# Nanobody mutations at the C2 domain of PI3Kγ

The target was the C2 PI3K-type domain of human phosphatidylinositol 4,5-bisphosphate 3-kinase catalytic subunit gamma isoform (PI3Kγ).

Target sequence: CDRKFRVKIRGIDIPVLPRNTDLTVFVEANIQHGQQVLCQRRTSPKPFTEEVLWNVWLEFSIKIKDLPKGALLNLQIYCGKAPALSSKASAESPSSESKGKVQLLYYVNLLLIDHRFLLRRGEYVLHMWQISGKGEDQGSFNADKLTSATNPDKENSMSISILLD

Starting nanobody (VHH), numbered sequentially along the chain: QVQLQESGGGLVQPGGSLRLSCAASGFIFELYGMSWVRQAPGEGREWVSGITALTGKTDYADSVKGRFTIARDNVKNTLYLLMDSLKSDDTAVYYCAKPERPLGPIGPDAPYSWGQGTQVTVSS

Modelled complex:
């Protein structure tokens, strides 16, 4: 297929009810191969509540036919205070200089080409890993351990709903 | 650069009261649960009280229940400990403690980083 890869970000759910109204949240989606980020896209920030819905397609610059075997979809949830996020939030990723403005909370990996060498398609509800807080905790480093299927705390973690067509 | 600055300690007689404050900066304060820990001379560190991120649920060590109150002000990025009915056993350096994980646990087993501490001395 000559079409560009895309993922629909339907939304997120967290079982603990947030009580703060001035925090916002967004999803950062990365296509990774090995330790390298090939392409990155973000949703707009929205108020952080128990359920947050975007229902938006994120279209990547890489074509489906050009996805390497072993390519990962890495999904990251960032949170920050609304004024800091809204002013210049068009950047594809926050730099290390802006760490005090946003905080990574959750991540999960999904291997894009399955064991049958087919591109994954359909609807997925992925149970996300919470960051450890110690050092840089990147979901891509331990790709096999950091999927929804390997998450030991599925019922108490944030989940993300996506669609791959 | 996480910074935690405690204040409000001092010398007080048994039965007295003190209010400790902790000014926090360098992180999104309201995403973290916060705790108070204390260390008496020659003793190990003792977790005293904690307050969760977002929901604001409080928890206390048995030794201070009913006498101490933890509170937070997310606008001022400040953690408080209101200490009433102080006893000589409460003499210690009190530390404001930030857990390593956002939205994480606040109990005695959580890994924390600490401020410089403020001395509380209860003596007749």
């Amino acid at each position: 297929c000559d079409r560009k890869f895309r993922v629909k970000i339907r939304g997120i759910d967290i079982p603990v009810l947030p009580r703060n109204t001035d925090l916002t949240v967004f999803v950062e989606a990365n296509i990774q191969h090995g330790q390298q980020v090939l392409c990155q896209r973000r949703t707009s920030p929205k108020p952080f509540t128990e359920e947050v819905l975007w229902n938006v397609w994120l279209e990547f610059s890489i074509k489906i036919k050009d996805l390497p075997k072993g390519a990962l979809l890495n999904l990251q949830i960032y949170c920050g205070k609304a004024p800091a996020l809204s002013s210049k939030a068009s950047a594809e990723s926050p730099s290390s200089e802006s760490k005090g403005k946003v905080q990574l909370l959750y991540y999960v990996n999904l291997l894009l080409i399955d064991h049958r060498f087919l591109l994954r398609r359909g609807e997925y509800v992925l149970h996300m890993w919470q960051i450890s807080g110690k050092g840089e905790d990147q979901g891509s480093f331990n790709a096999d351990k950091l999927t929804s299927a390997t998450n030991p705390d599925k019922e108490n973690s944030m989940s993300i709903s996506i669609l791959l067509d | 650069q996480v910074q935690l600055q405690e204040s409000g300690g001092g010398l007080v007689q048994p039965g007295g009261s003190l209010r400790l404050s902790c000014a926090a900066s360098g992180f999104i304060f309201e995403l973290y649960g916060m705790s108070w820990v204390r260390q008496a001379p020659g003793e190990g560190r003792e977790w005293v009280s904690g307050i969760t991120a977002l929901t604001g649920k409080t928890d206390y060590a048995d030794s201070v229940k009913g006498r101490f109150t933890i509170a937070r002000d997310n606008v001022k990025n400040t953690l408080y400990l209101l200490m009433d009915s102080l006893k000589s056993d409460d003499t210690a350096v009190y530390y404001c403690a930030k857990p390593e994980r956002p939205l994480g646990p606040i109990g005695p087993d959580a890994p924390y980083s600490w401020g410089q501490g403020t001395q509380v001395t209860v003596s007749s």

All structures and outcomes here were computed rather than measured, with each mutation's effect inferred from how a model rated the predicted interface.

## CDR2 and CDR3 near target Glu155 and Ser132

Candidate 1 was p.Thr52Arg + p.Thr55Ser + p.Arg101Gly. In the binder's CDR2, Thr52 had no stable partner and Thr55 only grazed target Val16, Leu17 and Arg19. In CDR3, Arg101 lay against target Gln130. The variant showed a large gain in predicted affinity and became the best design so far.

Arg52 formed salt bridges with target Asp153 and Glu155, and Ser55 hydrogen-bonded to the same glutamate. Gly101 made a backbone-to-backbone hydrogen bond with target Ser132. Elsewhere, binder Ile28 reached target Lys81, and binder Leu103 gained a backbone hydrogen bond with target Asn156. A positive charge and a small hydroxyl side chain plausibly suited the acidic loop, while glycine may have let the backbones approach. This candidate alone could not apportion the credit.

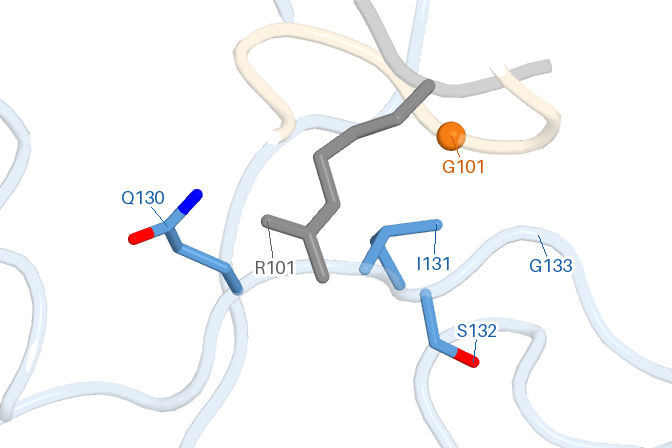
The p.Arg101Gly site, with the old side chain in gray, the new residue in orange, and target Gln130, Ile131, Ser132 and Gly133 in blue. Throughout, dashed lines are the polar contacts of just the one model drawn; only those that persist from model to model count as bonds in the text.

Candidate 2 was p.Gly33Ser + p.Glu100Asp + p.Gly101Tyr. Binder Gly33 had no lasting contact, Glu100 skimmed target Ser132 to Lys134, and Gly101 held the backbone bond to Ser132. The likely effect, as modelled, was that binding became neither stronger nor weaker, and the mutations were not kept.

Ser33 and Asp100 found no stable partners. Tyr101 lay along target Ile131, Ser132 and Gly133 and hydrogen-bonded to Glu136. These contacts may have compensated for the missing backbone bond, so a large residue could fit here, at least in this combination.

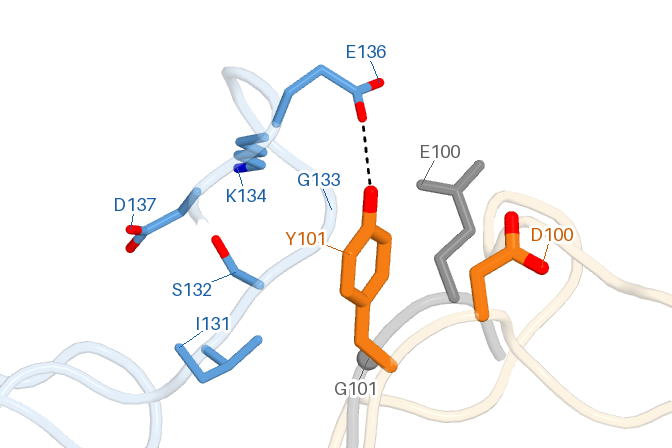
p.Gly101Tyr and p.Glu100Asp beside target Ile131, Ser132, Gly133, Lys134 and Glu136.

Candidate 3, p.Ser55Thr, restored the starting residue where serine had hydrogen-bonded to target Glu155. Placed in the best design so far, it seemed strongly unfavorable to predicted binding and was dropped.

Thr55 rested on target Val16 instead, and neighboring Leu54 engaged target Arg19 and Phe48. The binder's links from Arg52 to target Asp153 and from Gly101 to target Ser132 disappeared. The added methyl group apparently shifted CDR2 toward another patch, suggesting that Ser55 had contributed to the first gain.

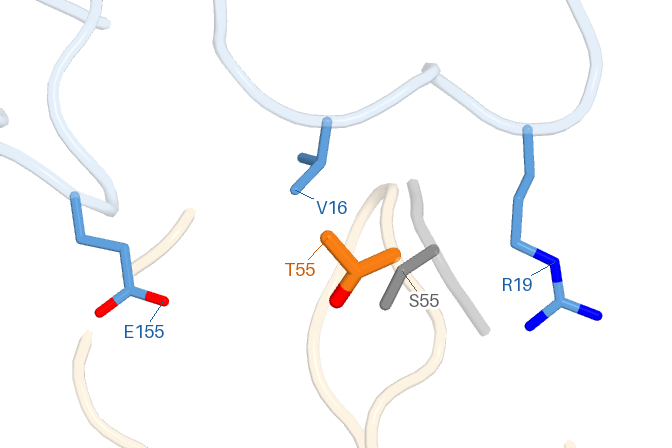
p.Ser55Thr with target Val16, Arg19 and Glu155.

## CDR1 and CDR3 along the target's strands and Ser132 loop

Candidate 4, p.Tyr32Ser, replaced a CDR1 tyrosine that lay against target Gln103 and hydrogen-bonded to it. The prediction flagged it as probably much looser than the best design so far, and it was discarded.

The model could not place the binder reliably, so no new contacts could be read. Serine retained a hydroxyl but presumably lacked the reach and broad surface of the ring.

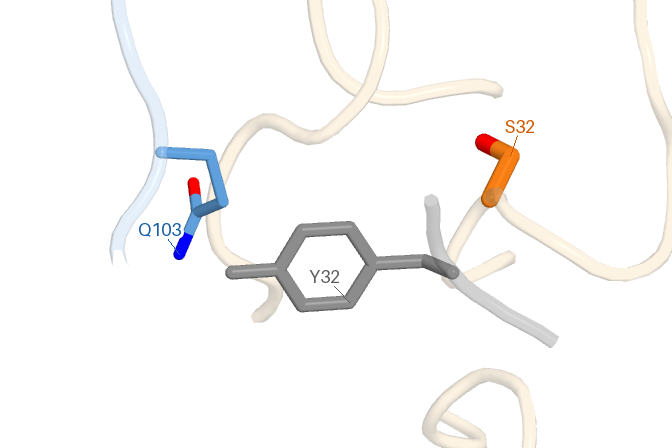
p.Tyr32Ser next to target Gln103.

Candidate 5 was p.Glu100Asp + p.Gly101Asn + p.Leu103Ile. Binder Glu100 had brushed the target's Ser132 loop, and Gly101 had bonded to its backbone. Leu103 had contacted target Leu105 and Tyr106, with a backbone hydrogen bond to Asn156. In silico, affinity declined relative to the best design so far, which stayed in place.

Asp100 had no stable contact, while Asn101 touched target Ser132 and bonded to the backbone of Gly133. Ile103 met target Leu105 and Asn156 but lost Tyr106 and the backbone bond. Binder Ser55 also lost its bond to target Glu155. Branching nearer the backbone at position 103 may have fitted poorly, but that mutation was never tested alone.

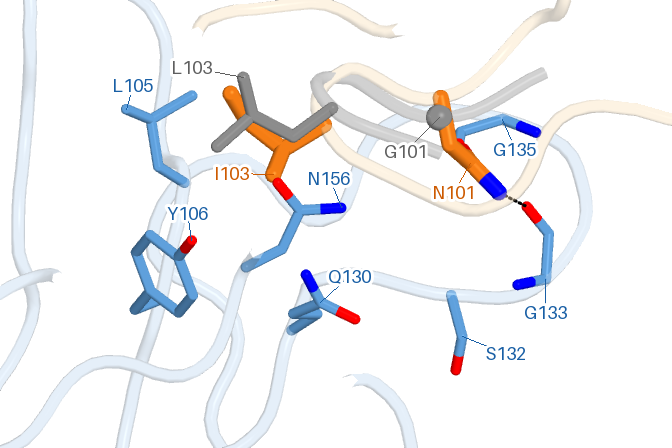
p.Leu103Ile and p.Gly101Asn among target Leu105, Tyr106, Ser132, Gly133 and Asn156.

Candidate 6, p.Ile28Thr, altered a CDR1 residue that rested against target Lys81 and Val102. The model expected binding to fall sharply, so Ile28 stayed.

No dependable pose emerged. Threonine is smaller and more polar than isoleucine, and probably made a poorer partner for valine and the hydrocarbon stem of lysine.

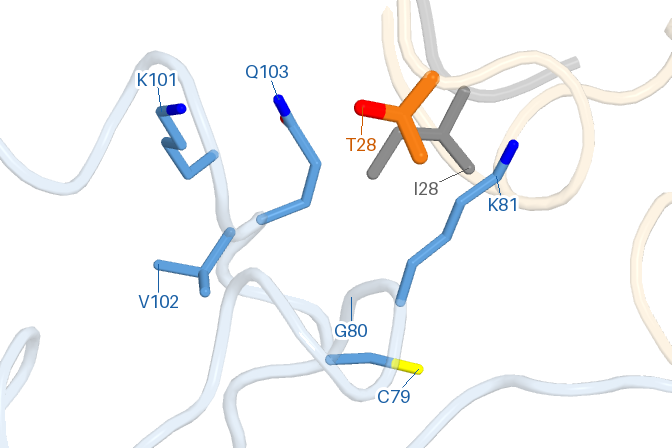
p.Ile28Thr near target Cys79 to Lys81 and Lys101 to Gln103.

Candidate 7, p.Gly101Arg, put the starting arginine back where glycine had bonded to the backbone of target Ser132. The variant showed a large loss of predicted affinity and was rejected.

Its placement on the target was uncertain. This single reversion supported a role for Gly101 in the first gain, although bulk alone was an incomplete explanation, since tyrosine had been tolerated in candidate 2.

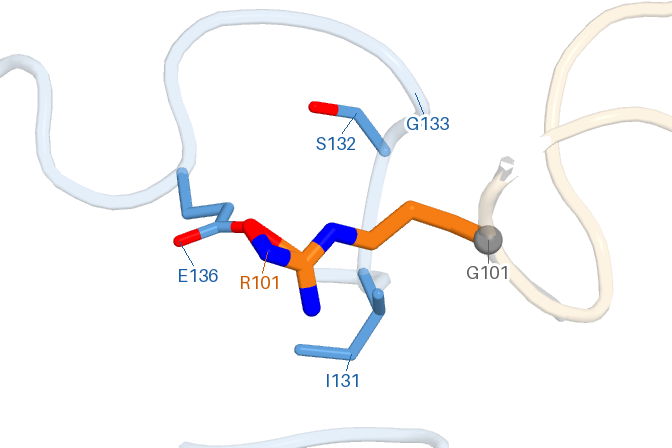
p.Gly101Arg with target Ile131, Ser132, Gly133 and Glu136, the old binder overlaid on the new pose.

## Around the target's Leu17 to Leu23 stretch and Ser132

Candidate 8 was p.Glu30Asp + p.Leu54Tyr + p.Glu100Gln. Binder Glu30 had formed a salt bridge with target Lys81, hydrogen-bonded to Thr21 and leaned on Leu23, despite the nearby negative charge of Asp22. Binder Leu54 had contacted target Leu17 and Pro18, and Glu100 had skimmed the Ser132 loop. The model flagged the set as probably far looser than the best design so far, and it was dropped.

There was no trustworthy pose to inspect. A shorter acid might have struggled to reach target Lys81, or tyrosine might have crowded Leu17 and Pro18, but the effects could not be separated.

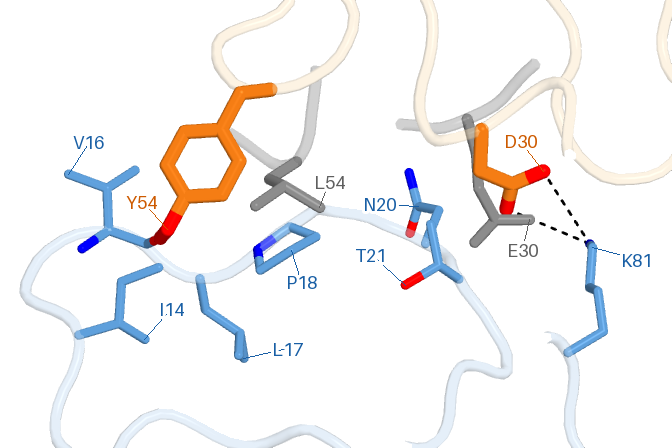
p.Leu54Tyr and p.Glu30Asp with target Leu17, Pro18, Asn20, Thr21 and Lys81.

Candidate 9, p.Gly101Glu, introduced an acid at the binder's backbone contact with target Ser132. In the best design so far, it appeared highly unfavorable to computed binding and was not kept.

The binding geometry was unresolved. With arginine and glutamate both costly, the site seemed to disfavor long charged side chains of either sign, perhaps because they are hard to strip of water.

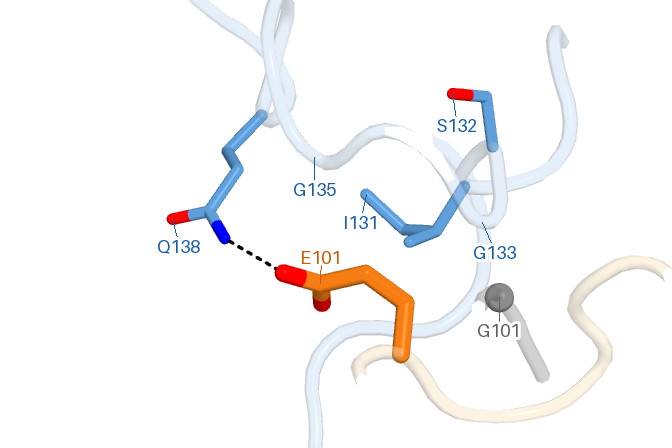
p.Gly101Glu beside target Ile131, Ser132, Gly133, Gly135 and Gln138.

Candidate 10, p.Glu30Phe, replaced the CDR1 acid that touched target Thr21, Leu23 and Lys81. Flagged by the model as probably much looser than the best design so far, it was set aside.

The model settled on no convincing pose. Phenylalanine could offer neither the salt bridge nor the side-chain hydrogen bond, which likely outweighed any relief from repulsion by target Asp22.

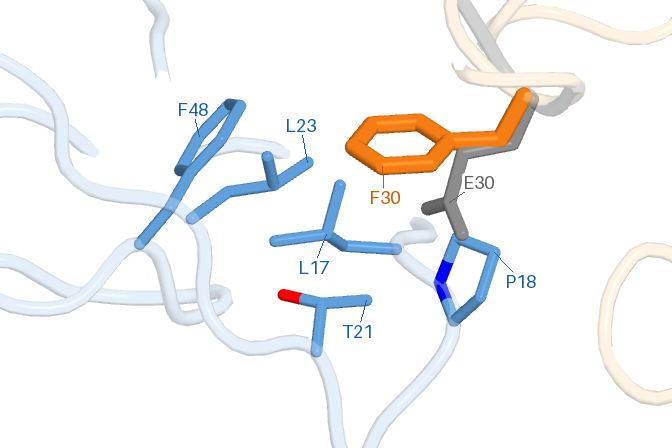
p.Glu30Phe with target Leu17, Pro18, Thr21, Leu23 and Phe48, the old binder overlaid on the new pose.

Candidate 11, p.Ser55Gly, removed the CDR2 side chain that hydrogen-bonded to target Glu155. Its computed affinity declined relative to the best design so far, so serine remained.

Gly55 paired with the backbone of target Leu17, and binder Asn74 bonded to the backbone of target Arg19. Meanwhile, binder Gly101 lost its bond to target Ser132. As with threonine, new contacts along this stretch apparently did not repay the loss of the arrangement that serine supported.

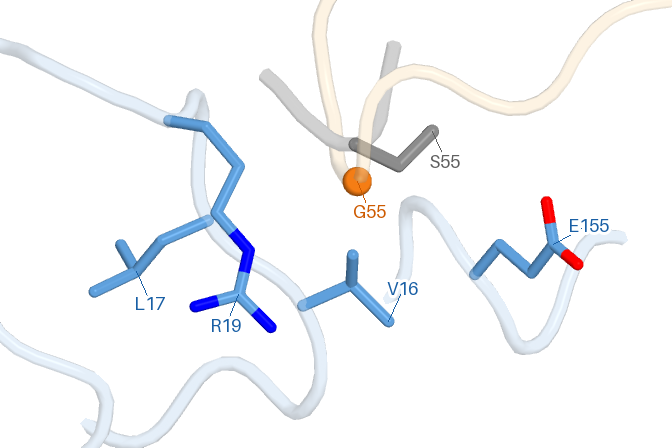
p.Ser55Gly with target Val16, Leu17, Arg19 and Glu155.

## CDR1 at target Gln103

Candidate 12, p.Leu31Ile, changed a leucine nestled among target Leu23, Cys79, Gln103 and Leu105. The model expected binding to fall steeply, and the mutation was rejected.

Ile31 kept target Gln103 and Leu105 but no longer reached Leu23 or Cys79. Binder Tyr32 and Ser55 also lost their hydrogen bonds. Since the isomers are similarly hydrophobic, the site probably depended on the shape of leucine, which branches farther from the backbone.

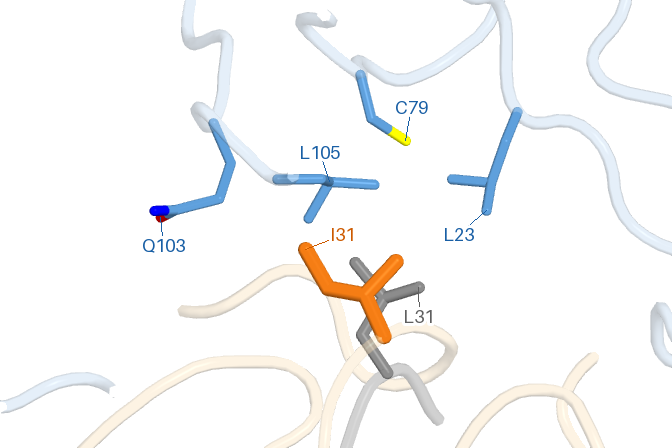
p.Leu31Ile among target Leu23, Cys79, Gln103 and Leu105.

Candidate 13, p.Tyr32Phe, removed the hydroxyl from the tyrosine that contacted and hydrogen-bonded to target Gln103. The variant gave a slight gain in predicted affinity and became the best design so far.

Phe32 still lay against target Gln103, without the hydrogen bond. Together with the serine result, this suggested that the ring mattered and the hydroxyl was dispensable. The contacts did not explain the small gain itself.

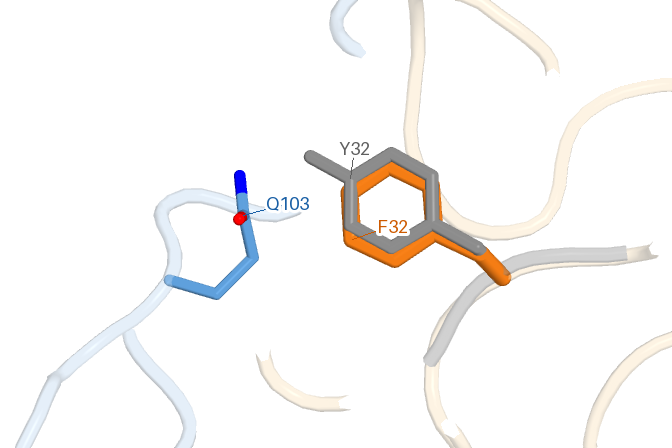
p.Tyr32Phe next to target Gln103.

## The CDRs near target Lys134, Glu155 and Leu23

Candidate 14, p.Pro99Asn, changed a CDR3 residue with no persistent target contact. Its predicted effect was to leave binding about as strong as before, and proline was retained.

Asn99 likewise had no stable partner. Salt bridges appeared from binder Lys57 to target Glu155 and from binder Glu100 to target Lys134, while binder Leu31 lost target Leu105. The added charge pairs thus brought no evident net benefit.

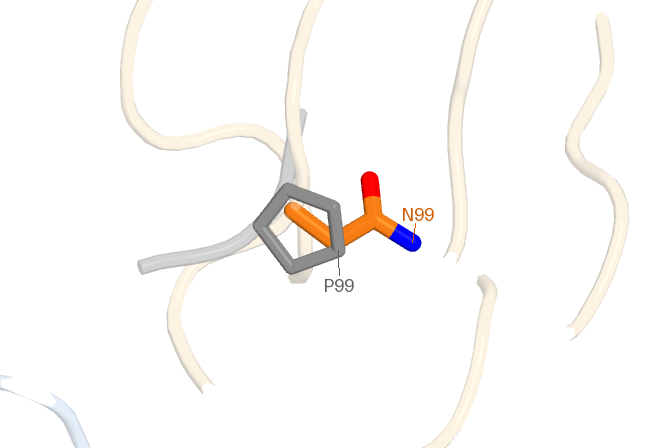
p.Pro99Asn, with no target residue near enough to be drawn.

Candidate 15, p.Lys57Asp, reversed the charge of a CDR2 residue lying against target Glu155. In the best design so far, it seemed unfavorable to modelled binding and was dropped.

Asp57 made no lasting contact, and binder Arg52 lost its salt bridges to target Asp153 and Glu155. The new acid probably repelled this acidic loop, disturbing a neighbor's interactions along with its own.

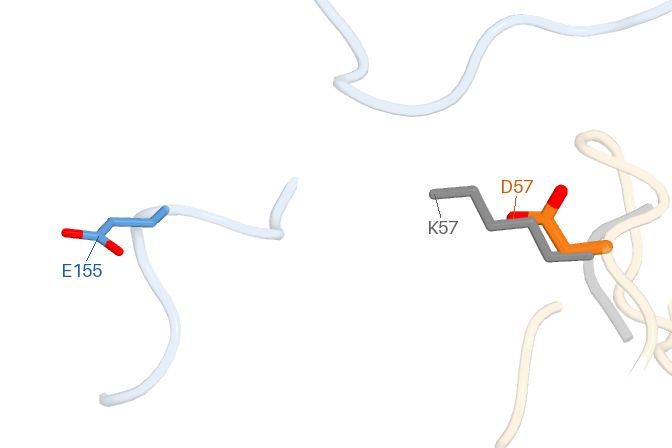
p.Lys57Asp near target Glu155.

Candidate 16, p.Arg52Ser, removed the arginine that paired with target Asp153 and Glu155. The prediction flagged it as probably looser than the best design so far, and arginine stayed.

Ser52 had no steady partner. Binder Ser55 and Lys57 lost contacts with target Glu155, and binder Leu103 lost its backbone bond to target Asn156. Arginine's length and charge seemed to hold that loop within reach of other binder residues.

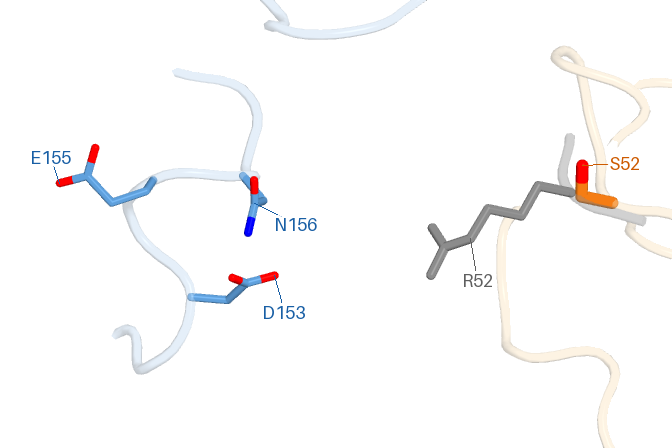
p.Arg52Ser with target Asp153, Glu155 and Asn156.

Candidate 17 was p.Glu30Leu + p.Arg52Tyr + p.Ser55Trp. Binder Glu30 had engaged target Thr21, Leu23 and Lys81, Arg52 had paired with target Asp153 and Glu155, and Ser55 had bonded to that glutamate. In silico, affinity fell far below that of the best design so far, and the set was discarded.

Leu30 touched target Pro18, Thr21 and Leu23, while Tyr52 found no stable contact. Trp55 spread over target Val16, Glu155 and Asn156 and bonded to the backbone of Glu155. The added hydrophobic surface likely failed to replace the lost salt bridges, though no single mutation could be blamed.

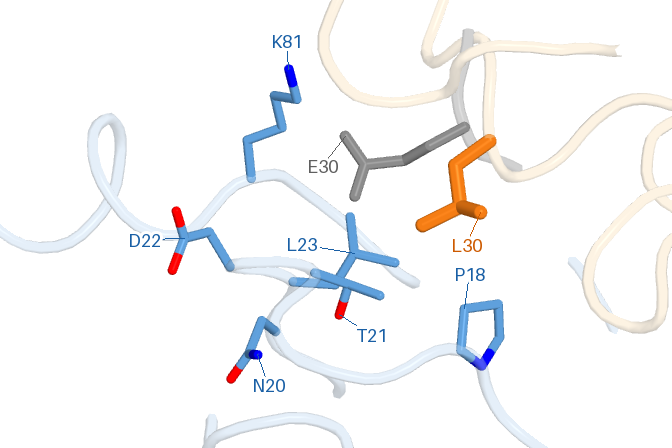
p.Glu30Leu among target Pro18, Asn20, Thr21, Asp22, Leu23 and Lys81.

Candidate 18, p.Glu100Asp, shortened a CDR3 acid that by then rested on target Gly133. The model expected binding to rise slightly, and this became the best design so far.

Asp100 also rested on target Gly133, so the contacts offered no explanation. The same mutation had appeared in candidates 2 and 5, where accompanying mutations may have masked a small benefit.

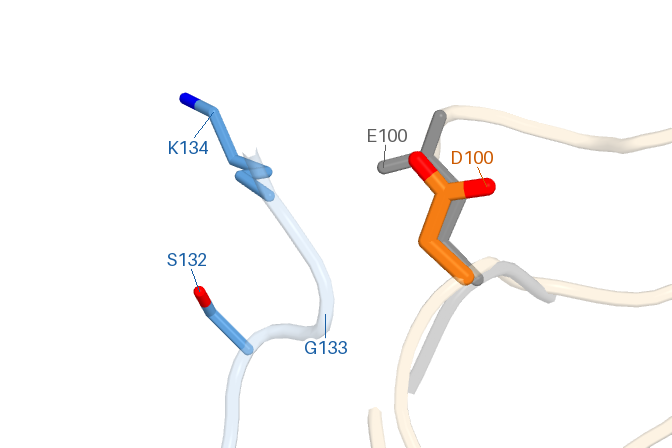
p.Glu100Asp beside target Ser132, Gly133 and Lys134.

Candidate 19 was p.Leu31Phe + p.Ser55His + p.Lys57Phe. Binder Leu31 had contacted target Leu23, Cys79 and Gln103. Ser55 had hydrogen-bonded to target Glu155, which Lys57 only grazed. The variant showed a large loss of predicted affinity and was not adopted.

The complex was too uncertain for contacts to be assigned. Rings may have crowded binder positions 31 and 55, both already sensitive to small changes in shape, but the individual effects were unknown.

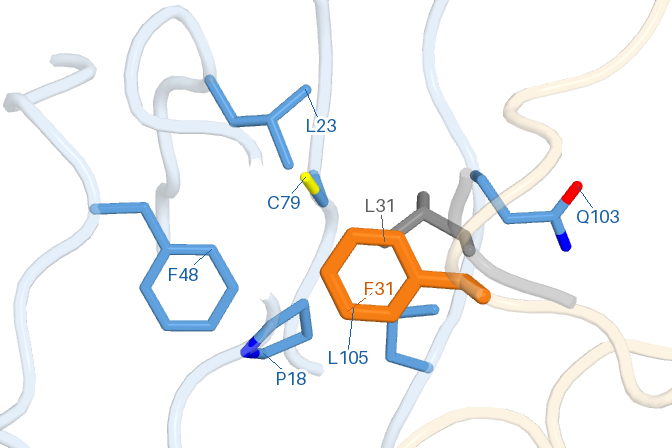
p.Leu31Phe among target Pro18, Leu23, Phe48, Cys79, Gln103 and Leu105.

## The whole interface

The overall best was candidate 18, carrying p.Tyr32Phe + p.Thr52Arg + p.Thr55Ser + p.Glu100Asp + p.Arg101Gly. Its predicted binding was far better than that of the starting design, and its modelled interface was moderately confident.

Final sequence: QVQLQESGGGLVQPGGSLRLSCAASGFIFELFGMSWVRQAPGEGREWVSGIRALSGKTDYADSVKGRFTIARDNVKNTLYLLMDSLKSDDTAVYYCAKPDGPLGPIGPDAPYSWGQGTQVTVSS

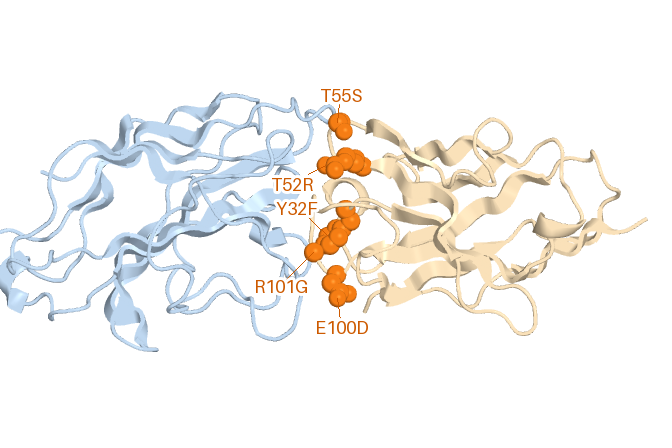
The final complex, with the target in pale blue, the binder in pale orange and side chains that differ from the start as orange spheres.

In CDR1, the predictions favored well-fitted hydrophobic side chains against the target's strands: Ile28 on target Val102, Leu31 among target Leu23, Cys79 and Gln103, and an aromatic ring at position 32 against Gln103. They also favored keeping Glu30 paired with target Lys81.

In CDR2, they favored a long positive side chain at position 52 and serine at 55, both directed at target Glu155. In CDR3, they favored Gly101 against the backbone of target Ser132 and, slightly, aspartate at 100. Binder Pro102 and Leu103 supplied contacts around target Leu105, although neither was tested alone.

The predictions argued against an acid at binder position 57, long charged residues at 101, and smaller polar replacements at 28, 32 or 52. They also disfavored branching next to the backbone at 31 and 55, where seemingly conservative swaps carried large computed costs.